Biochemist: The target is a HIT family hydrolase from Cyanobacteriota, possibly one domain of it, and the site spans strands and neighboring loops. The binder is an antibody Fv.

Target: MELKQPIYRGGNQFIAKPNEVKTDPKTDFVKPTNGISVHLDPNKVRRFGGAYKIIYLPDTLKIIQRGRDLQHYEIVPRAANLLTFRQFNEELRKIQVIEEE

Starting Fv: VH: QVQLQESGPGLVKPSQTLSLTCSFSGFSLTDDTFAVGWIRQPSGKGLEWLAYINWEDVKNYNPSLKSRLTISKDTSKNQVSLKITSVTAADTAVYFCARVYFLSYDYWGQGTLVTVSS VL: DIQMTQSTSSLSASVGDRVTITCRASQRISKNLAWYQQKPGKAVKLLIYYASRLESGVPSRFSGSGSGTDYTLTISSLQQEDFATYFCQQSQDTPWTFGQGTKLEIK

Backbone model:
Amino acid sequence: MELKQPIYRGGNQFIAKPNEVKTDPKTDFVKPTNGISVHLDPNKVRRFGGAYKIIYLPDTLKIIQRGRDLQHYEIVPRAANLLTFRQFNEELRKIQVIEEE
Amino acid sequence: QVQLQESGPGLVKPSQTLSLTCSFSGFSLTDDTFAVGWIRQPSGKGLEWLAYINWEDVKNYNPSLKSRLTISKDTSKNQVSLKITSVTAADTAVYFCARVYFLSYDYWGQGTLVTVSS
Amino acid sequence: DIQMTQSTSSLSASVGDRVTITCRASQRISKNLAWYQQKPGKAVKLLIYYASRLESGVPSRFSGSGSGTDYTLTISSLQQEDFATYFCQQSQDTPWTFGQGTKLEIK
Repeated sequence: MELKQPIYRGGNQFIAKPNEVKTDPKTDFVKPTNGISVHLDPNKVRRFGGAYKIIYLPDTLKIIQRGRDLQHYEIVPRAANLLTFRQFNEELRKIQVIEEE
Repeated sequence: QVQLQESGPGLVKPSQTLSLTCSFSGFSLTDDTFAVGWIRQPSGKGLEWLAYINWEDVKNYNPSLKSRLTISKDTSKNQVSLKITSVTAADTAVYFCARVYFLSYDYWGQGTLVTVSS
Repeated sequence: DIQMTQSTSSLSASVGDRVTITCRASQRISKNLAWYQQKPGKAVKLLIYYASRLESGVPSRFSGSGSGTDYTLTISSLQQEDFATYFCQQSQDTPWTFGQGTKLEIK
């Protein structure tokens, strides 16, 4: 997906906690419905340890819009049954960023 | 090609409910990056945002009108609907639906005029 | 609510002119601003998003700039087809609000 504008993570840690995702209990695959939070407004996330603009996202991941705030997105697996929780975190660590002042 | 088209009643009597439908093609609300919104424009006046609905059925309404508005979707038909209850002459406007993508209305319908008159 | 003000409601210009339309927000909007073109009988067209990014298919004579509360749309050499009404819109906070519009008329 080509991003139309910059999108930011709060803090430079791309790690999903177990409560941030939903997994299939038999397979451990992460559902592409919940993931780690990113936001279009860097000022809304700076309080979580700085704003980090995403400049590279692996093809195994995608960004979905979630919730009432249309500026709020989440990074999730690109498809169902693609990544276990461990594999999802391995893909998240490939994300490249630049700090936004 | 992304296309949106509004349909509505043309004429509505005061105190009745205004029902609008947005039919669209070239995208779906199964795509988790889009929303569809409604905007209106009274004759010779500015644009006023009314509501939007996203892929997961999360809704947001203009607070000044929230008590009278209901937005809904039928994803299988690629349709979004808006109802406005208890209409008055102040609800006379051209009504637009538009796709929301990354905080822009990147595609709009041509608009449908709704007149509230006895 | 964030109010968007386009201080000029109507502007007269000739083909070939450089035209600037301004939009001011009542508080900081972090470049979450779009510009739209409206012509009678036609669908509204997105021109500029994120204050300065040109939408695909929009002629390069259109450009946007600004930050904080002050934003501009510029048409570098006005063409006959550019006579229309132009609106800015903020998407920083709900309710999303529009400027009242600037009608660009032939001189």

Structural biologist: All the structures and outcomes here are computed, not measured. Binder residues carry HC or LC for heavy or light chain, unprefixed residues are the target's, and numbering runs sequentially along each chain.

Biochemist: Does HC Phe102Leu undermine what the starting design does well?

Structural biologist: Yes, predicted binding falls sharply. The CDR-H3 ring rests against Lys4, Leu40 and Tyr73, while the leucine variant cannot be placed reliably. We keep phenylalanine.

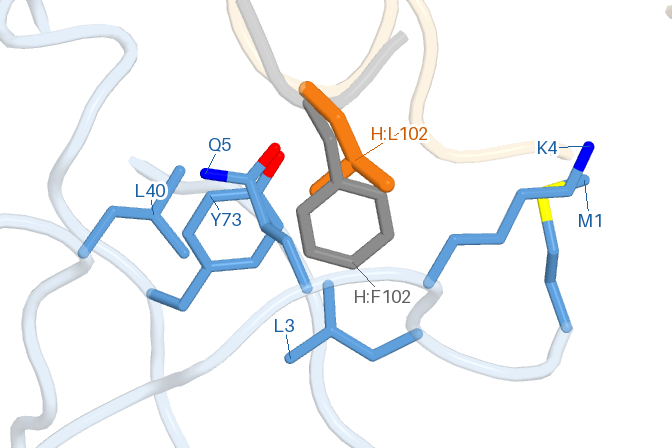
HC Phe102Leu near Lys4, Leu40 and Tyr73, with the old side chain gray, the new one orange and target residues blue. These views use one predicted model apiece and draw its polar contacts as dashes; the text counts only contacts that most of the models share.

Biochemist: Does LC Gln92Arg improve complementarity?

Structural biologist: No, modelled binding worsens. This CDR-L3 position keeps its backbone hydrogen bond to Gln71 and gains a salt bridge with Asp41, but nearby Lys44 may repel the arginine. Heavy-chain contacts with Arg68 and Leu40 also drop away.

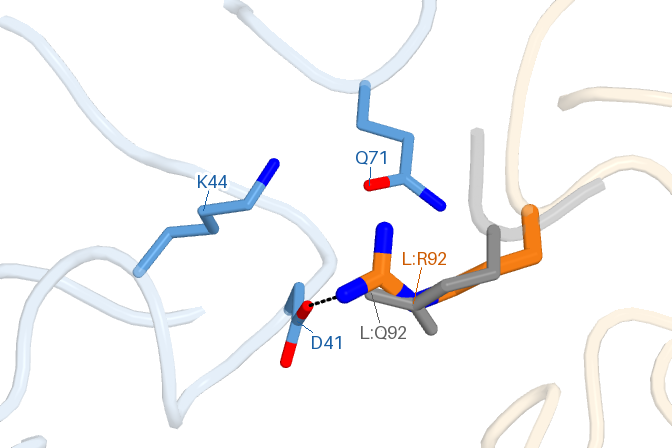
LC Gln92Arg beside Asp41, Lys44 and Gln71.

Biochemist: Would LC Asp93Tyr raise or lower binding?

Structural biologist: Neither, by prediction. Neither side chain engages the target consistently from this CDR-L3 position, and aspartate stays.

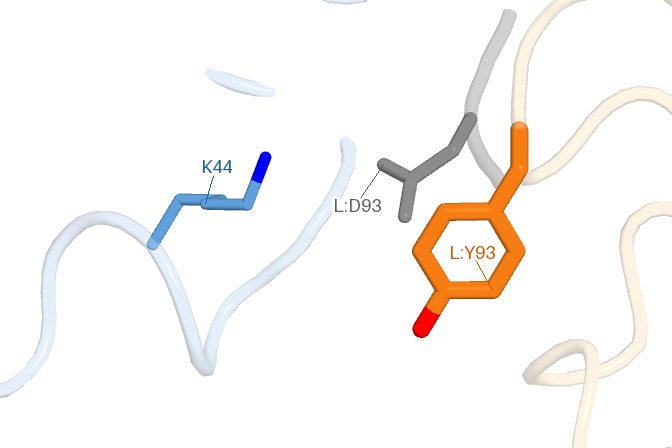
LC Asp93Tyr with Lys44.

Biochemist: Does HC Ala35Asn undermine the interface?

Structural biologist: No, it is predicted to strengthen it, and this becomes the working design. Alanine has no lasting contact from CDR-H1, asparagine only grazes Gln65, and some packing on Tyr73, Leu70 and Pro6 disappears elsewhere, so the contacts don't explain the gain.

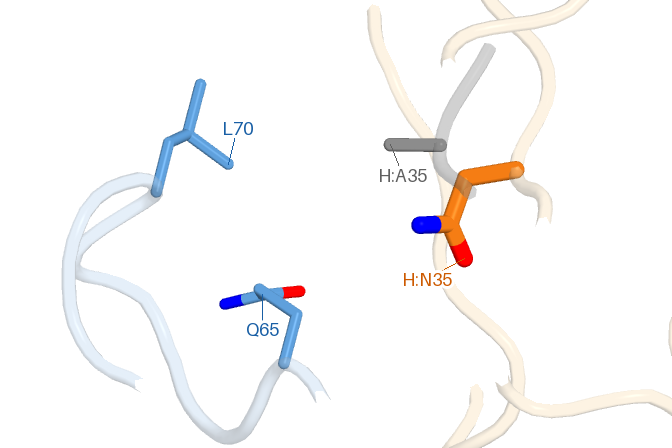
HC Ala35Asn near Gln65 and Leu70.

Biochemist: Do HC Asn35Val, HC Asn60Ile and HC Phe102Asn together improve the fit?

Structural biologist: No, computed binding is far worse. The valine skims Gln65 and Leu70, and the isoleucine in CDR-H2 meets Arg68 more fully, but HC Asn102 holds only Lys4, losing Gln5 and Leu40. I suspect the missing ring, though the mutations aren't separated.

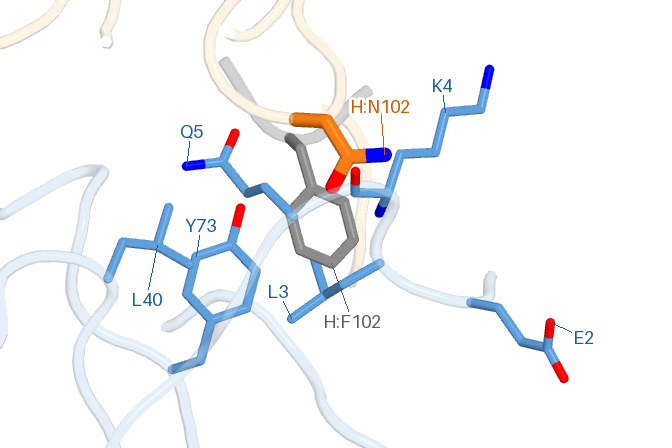
HC Phe102Asn among Lys4, Gln5, Leu40 and Tyr73.

Biochemist: Would HC Glu56Ala, HC Val58Ile and LC Tyr50Trp raise or lower binding?

Structural biologist: Lower it greatly, the predictions say. The isoleucine preserves packing on Gly67 and Arg68, as the tryptophan does on Gln5 and Pro6. Alanine gives up a CDR-H2 salt bridge with Arg66 and a hydrogen bond to the Gly67 backbone, a plausible but unproven cause.

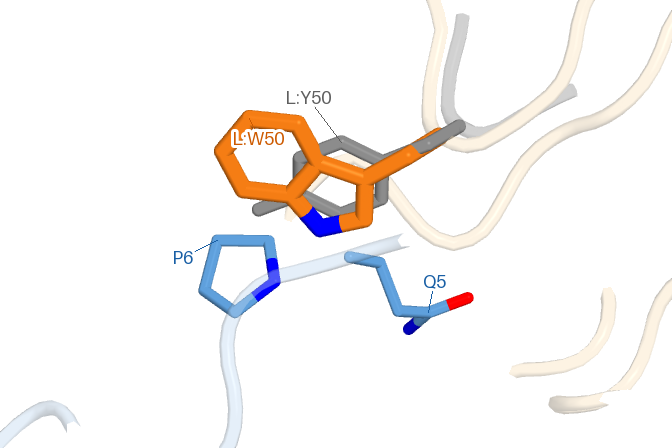
LC Tyr50Trp beside Gln5 and Pro6.

Biochemist: Does LC Tyr49Asn undermine the working design?

Structural biologist: Yes, expected binding weakens. This framework tyrosine lies against Lys4, which the shorter asparagine hardly reaches. New contacts from LC Arg53 to Leu3 and Lys4 apparently cannot compensate.

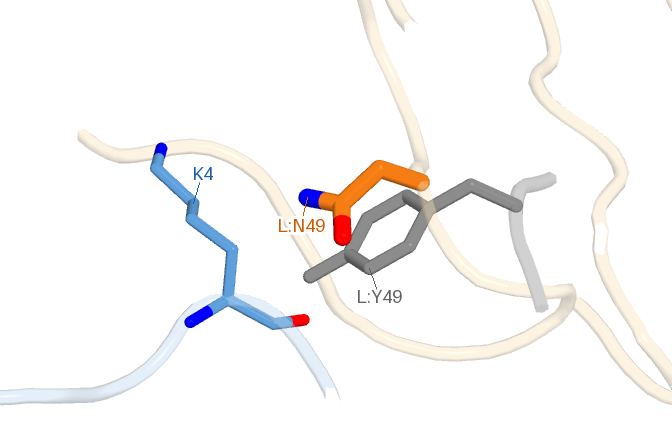
LC Tyr49Asn next to Lys4.

Biochemist: Does LC Glu55Gln improve complementarity?

Structural biologist: No, predicted binding is essentially unchanged. The CDR-L2 salt bridge to Lys4 fades to a glancing contact, suggesting that this charge pair contributes little. Glutamate stays.

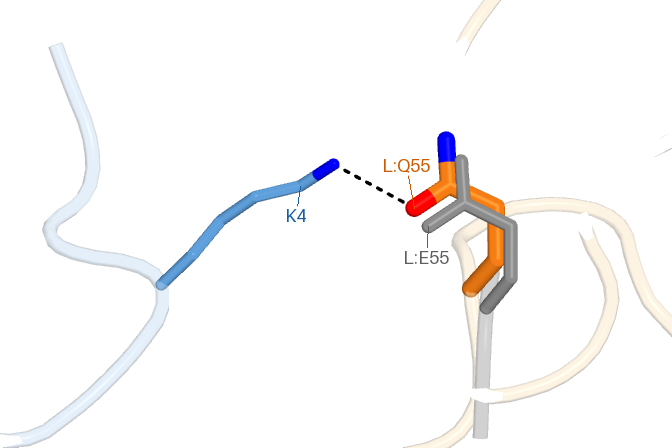
LC Glu55Gln near Lys4.

Biochemist: Would HC Tyr101Arg raise or lower binding?

Structural biologist: Lower it, in the model. Both side chains lean on Lys4 from CDR-H3, but a positive charge probably suits that lysine less than a ring does. Elsewhere, a hydrogen bond to Gln65 passes from HC Tyr52 to HC Asn35.

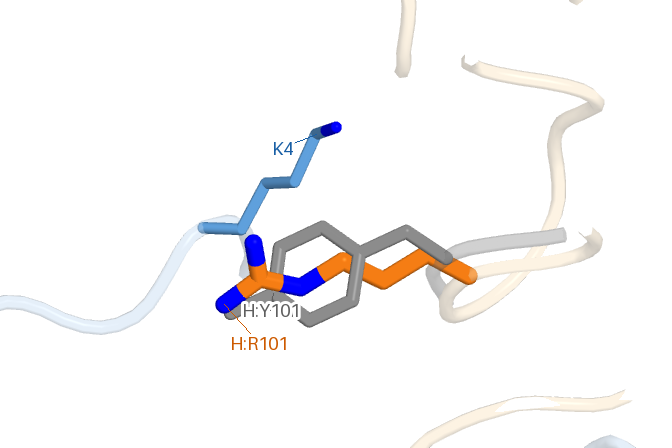
HC Tyr101Arg beside Lys4.

Biochemist: Does HC Asn35Ser undermine anything?

Structural biologist: No, predicted binding keeps pace. Serine also just brushes Gln65, and packing gained elsewhere may offset losses that include the salt bridge from HC Asp32 to Lys62. We keep asparagine.

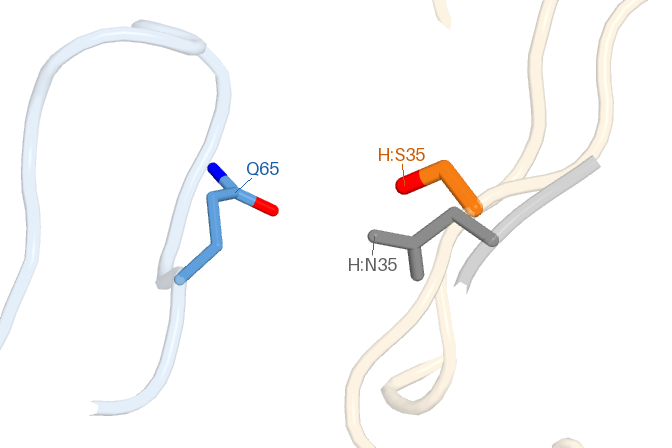
HC Asn35Ser near Gln65.

Biochemist: Do HC Asn35Leu, LC Tyr49Glu and LC Arg53Met improve complementarity?

Structural biologist: No, modelled binding drops steeply. The glutamate gains a salt bridge with Lys4, but methionine loses the CDR-L2 hydrogen bond to that residue's backbone. Leucine only skirts Gln65 and Leu70, and HC Tyr52 loses its bond to Gln65. No single mutation can be blamed.

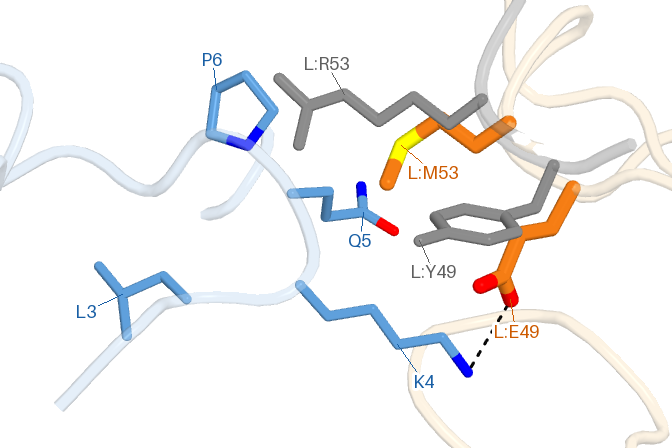
LC Arg53Met and LC Tyr49Glu along Leu3, Lys4, Gln5 and Pro6.

Biochemist: Would HC Tyr52Arg raise or lower binding?

Structural biologist: Raise it, by prediction, so it joins the working design. Arginine keeps the tyrosine's hydrogen bond to Gln65 and packing on Leu70, and adds a bond to the Gly67 backbone. Its long stem and hydrogen-donating tip seem to let CDR-H2 serve both the nonpolar and polar groups here.

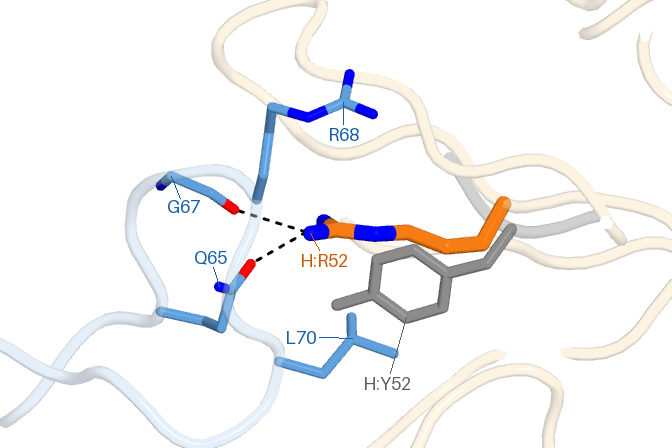
HC Tyr52Arg with Gln65, Gly67, Arg68 and Leu70.

Biochemist: Do HC Asp31Pro, HC Tyr105Phe and LC Thr94Leu undermine that design?

Structural biologist: No, they build on it, with better predicted binding, and all three carry forward. Proline gives CDR-H1 packing on Ile64 that aspartate lacks, leucine replaces threonine against Leu70 in CDR-L3, and HC position 105 still has no stable contact. Better nonpolar matching is plausible, but the credit cannot be divided.

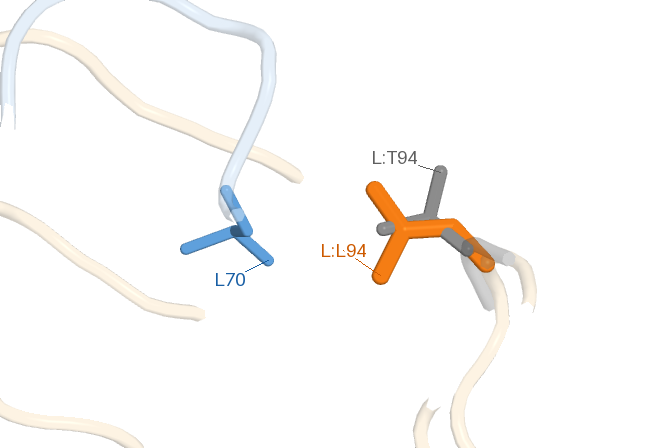
LC Thr94Leu beside Leu70.

Biochemist: Do HC Lys59Thr, HC Phe102Leu and LC Tyr50His improve the fit?

Structural biologist: No, computed binding worsens. The threonine gains a backbone hydrogen bond to Arg68, the leucine keeps the ring's partners and adds Tyr73, and the histidine still covers Gln5 and Pro6. These contacts leave the decline unexplained.

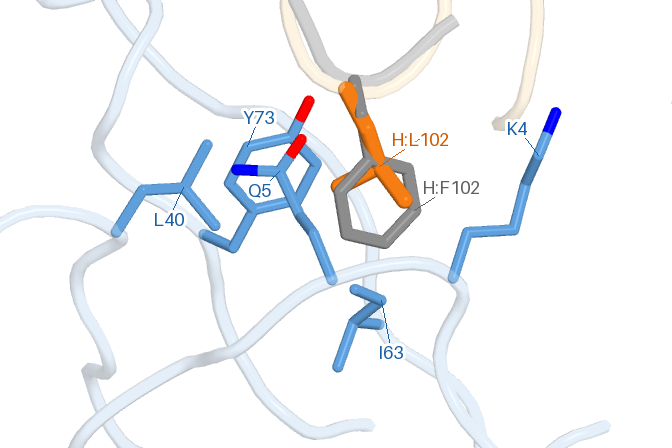
HC Phe102Leu among Lys4, Gln5, Leu40 and Tyr73.

Biochemist: Would HC Pro31Gln raise or lower binding?

Structural biologist: Neither; expected binding is about level. Glutamine trades Ile64 for packing on Pro32 and Thr33 and a backbone hydrogen bond to Lys62, seemingly an even exchange. Proline stays.

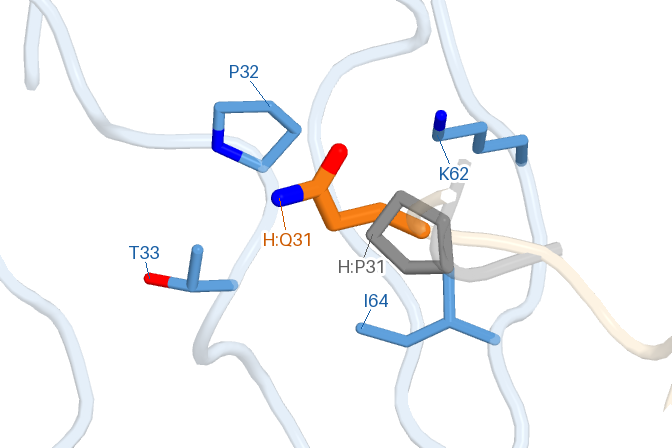
HC Pro31Gln with Pro32, Thr33, Lys62 and Ile64.

Biochemist: Does HC Leu103Phe undermine the working design?

Structural biologist: Yes, predicted binding is much weaker. This CDR-H3 leucine nestles among Leu40, Leu70 and Gln71, and phenylalanine loses Leu70. The larger, flat ring probably fits that space poorly.

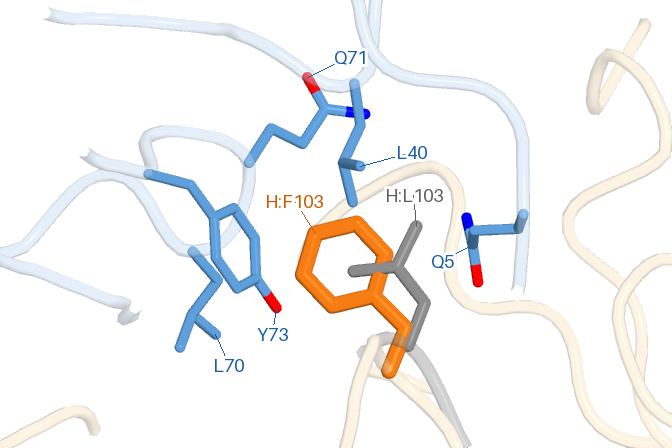
HC Leu103Phe near Leu40, Leu70 and Gln71.

Biochemist: Do HC Asn54Phe, HC Asn60Asp and LC Glu55Phe improve complementarity?

Structural biologist: No, modelled binding is far worse. The two asparagines hydrogen-bond to Gln65 and the Arg68 backbone, respectively, and the glutamate pairs with Lys4. The variant has no trustworthy bound arrangement, so I can't say which change matters.

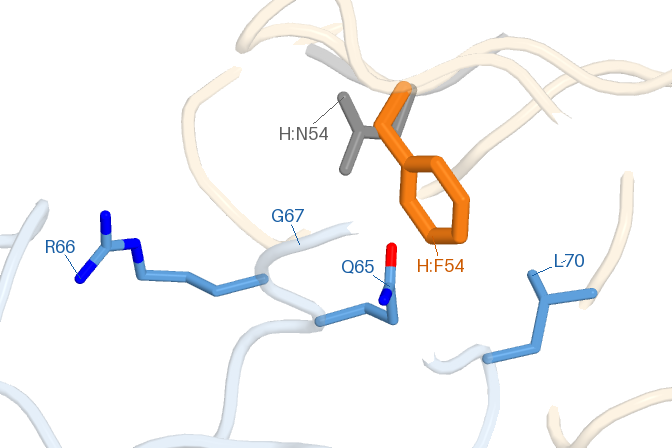
HC Asn54Phe, laid onto the earlier design's pose, near Gln65, Arg66, Gly67 and Leu70.

Biochemist: Would HC Phe102Leu alone now raise or lower binding?

Structural biologist: Lower it, the predictions say, so phenylalanine stays. Leucine keeps Lys4 and Gln5 and gains packing and a backbone hydrogen bond at Tyr73, but releases Leu40. The earlier triple variant with this leucine keeps Leu40 and still suffers, so the ring itself may matter more than any one contact.

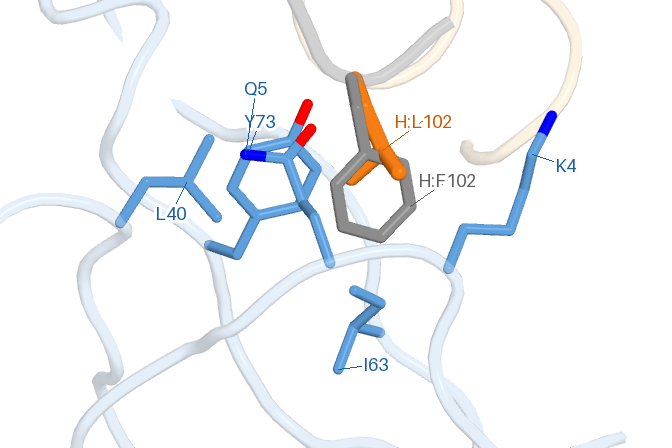
HC Phe102Leu with Lys4, Gln5, Leu40, Ile63 and Tyr73.

Biochemist: Which design is best overall?

Structural biologist: The one carrying HC Asp31Pro, HC Ala35Asn, HC Tyr52Arg, HC Tyr105Phe and LC Thr94Leu. It is predicted to bind far better than the start, with a confidently modelled interface.

Final Fv: VH: QVQLQESGPGLVKPSQTLSLTCSFSGFSLTPDTFNVGWIRQPSGKGLEWLARINWEDVKNYNPSLKSRLTISKDTSKNQVSLKITSVTAADTAVYFCARVYFLSFDYWGQGTLVTVSS VL: DIQMTQSTSSLSASVGDRVTITCRASQRISKNLAWYQQKPGKAVKLLIYYASRLESGVPSRFSGSGSGTDYTLTISSLQQEDFATYFCQQSQDLPWTFGQGTKLEIK

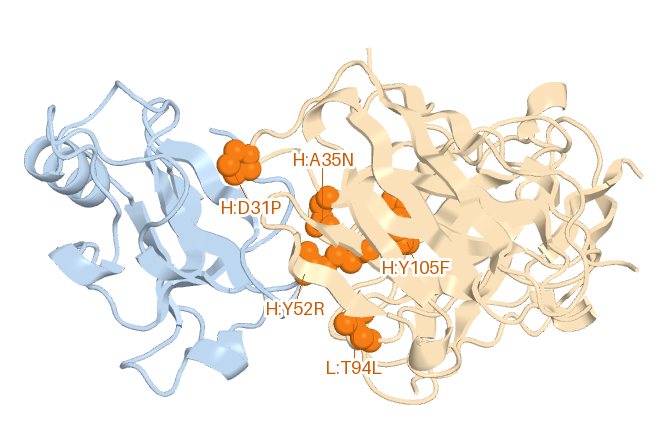
The whole final complex, with the target pale blue, the binder pale orange and side chains that differ from the start as orange spheres.

Biochemist: What does this target want from a binder?

Structural biologist: The predictions favor a nonpolar CDR-H3 against Leu40, with aromatic HC Phe102 and aliphatic HC Leu103. Around Lys4 they favor the rings of HC Tyr101 and LC Tyr49, while the charge of LC Glu55 seems dispensable. Along Gln65 to Leu70 they favor the hydrogen-bonding reach of HC Arg52, with a small polar residue at HC position 35. HC Asn54, HC Glu56 and LC Arg53 look worth keeping for their polar bonds, and LC Leu94 for packing, though that evidence comes only from combined mutations. They disfavor exchanging leucine and phenylalanine at HC positions 102 and 103, trimming the rings around Lys4, and placing arginine at HC position 101 or LC position 92, each beside a target lysine.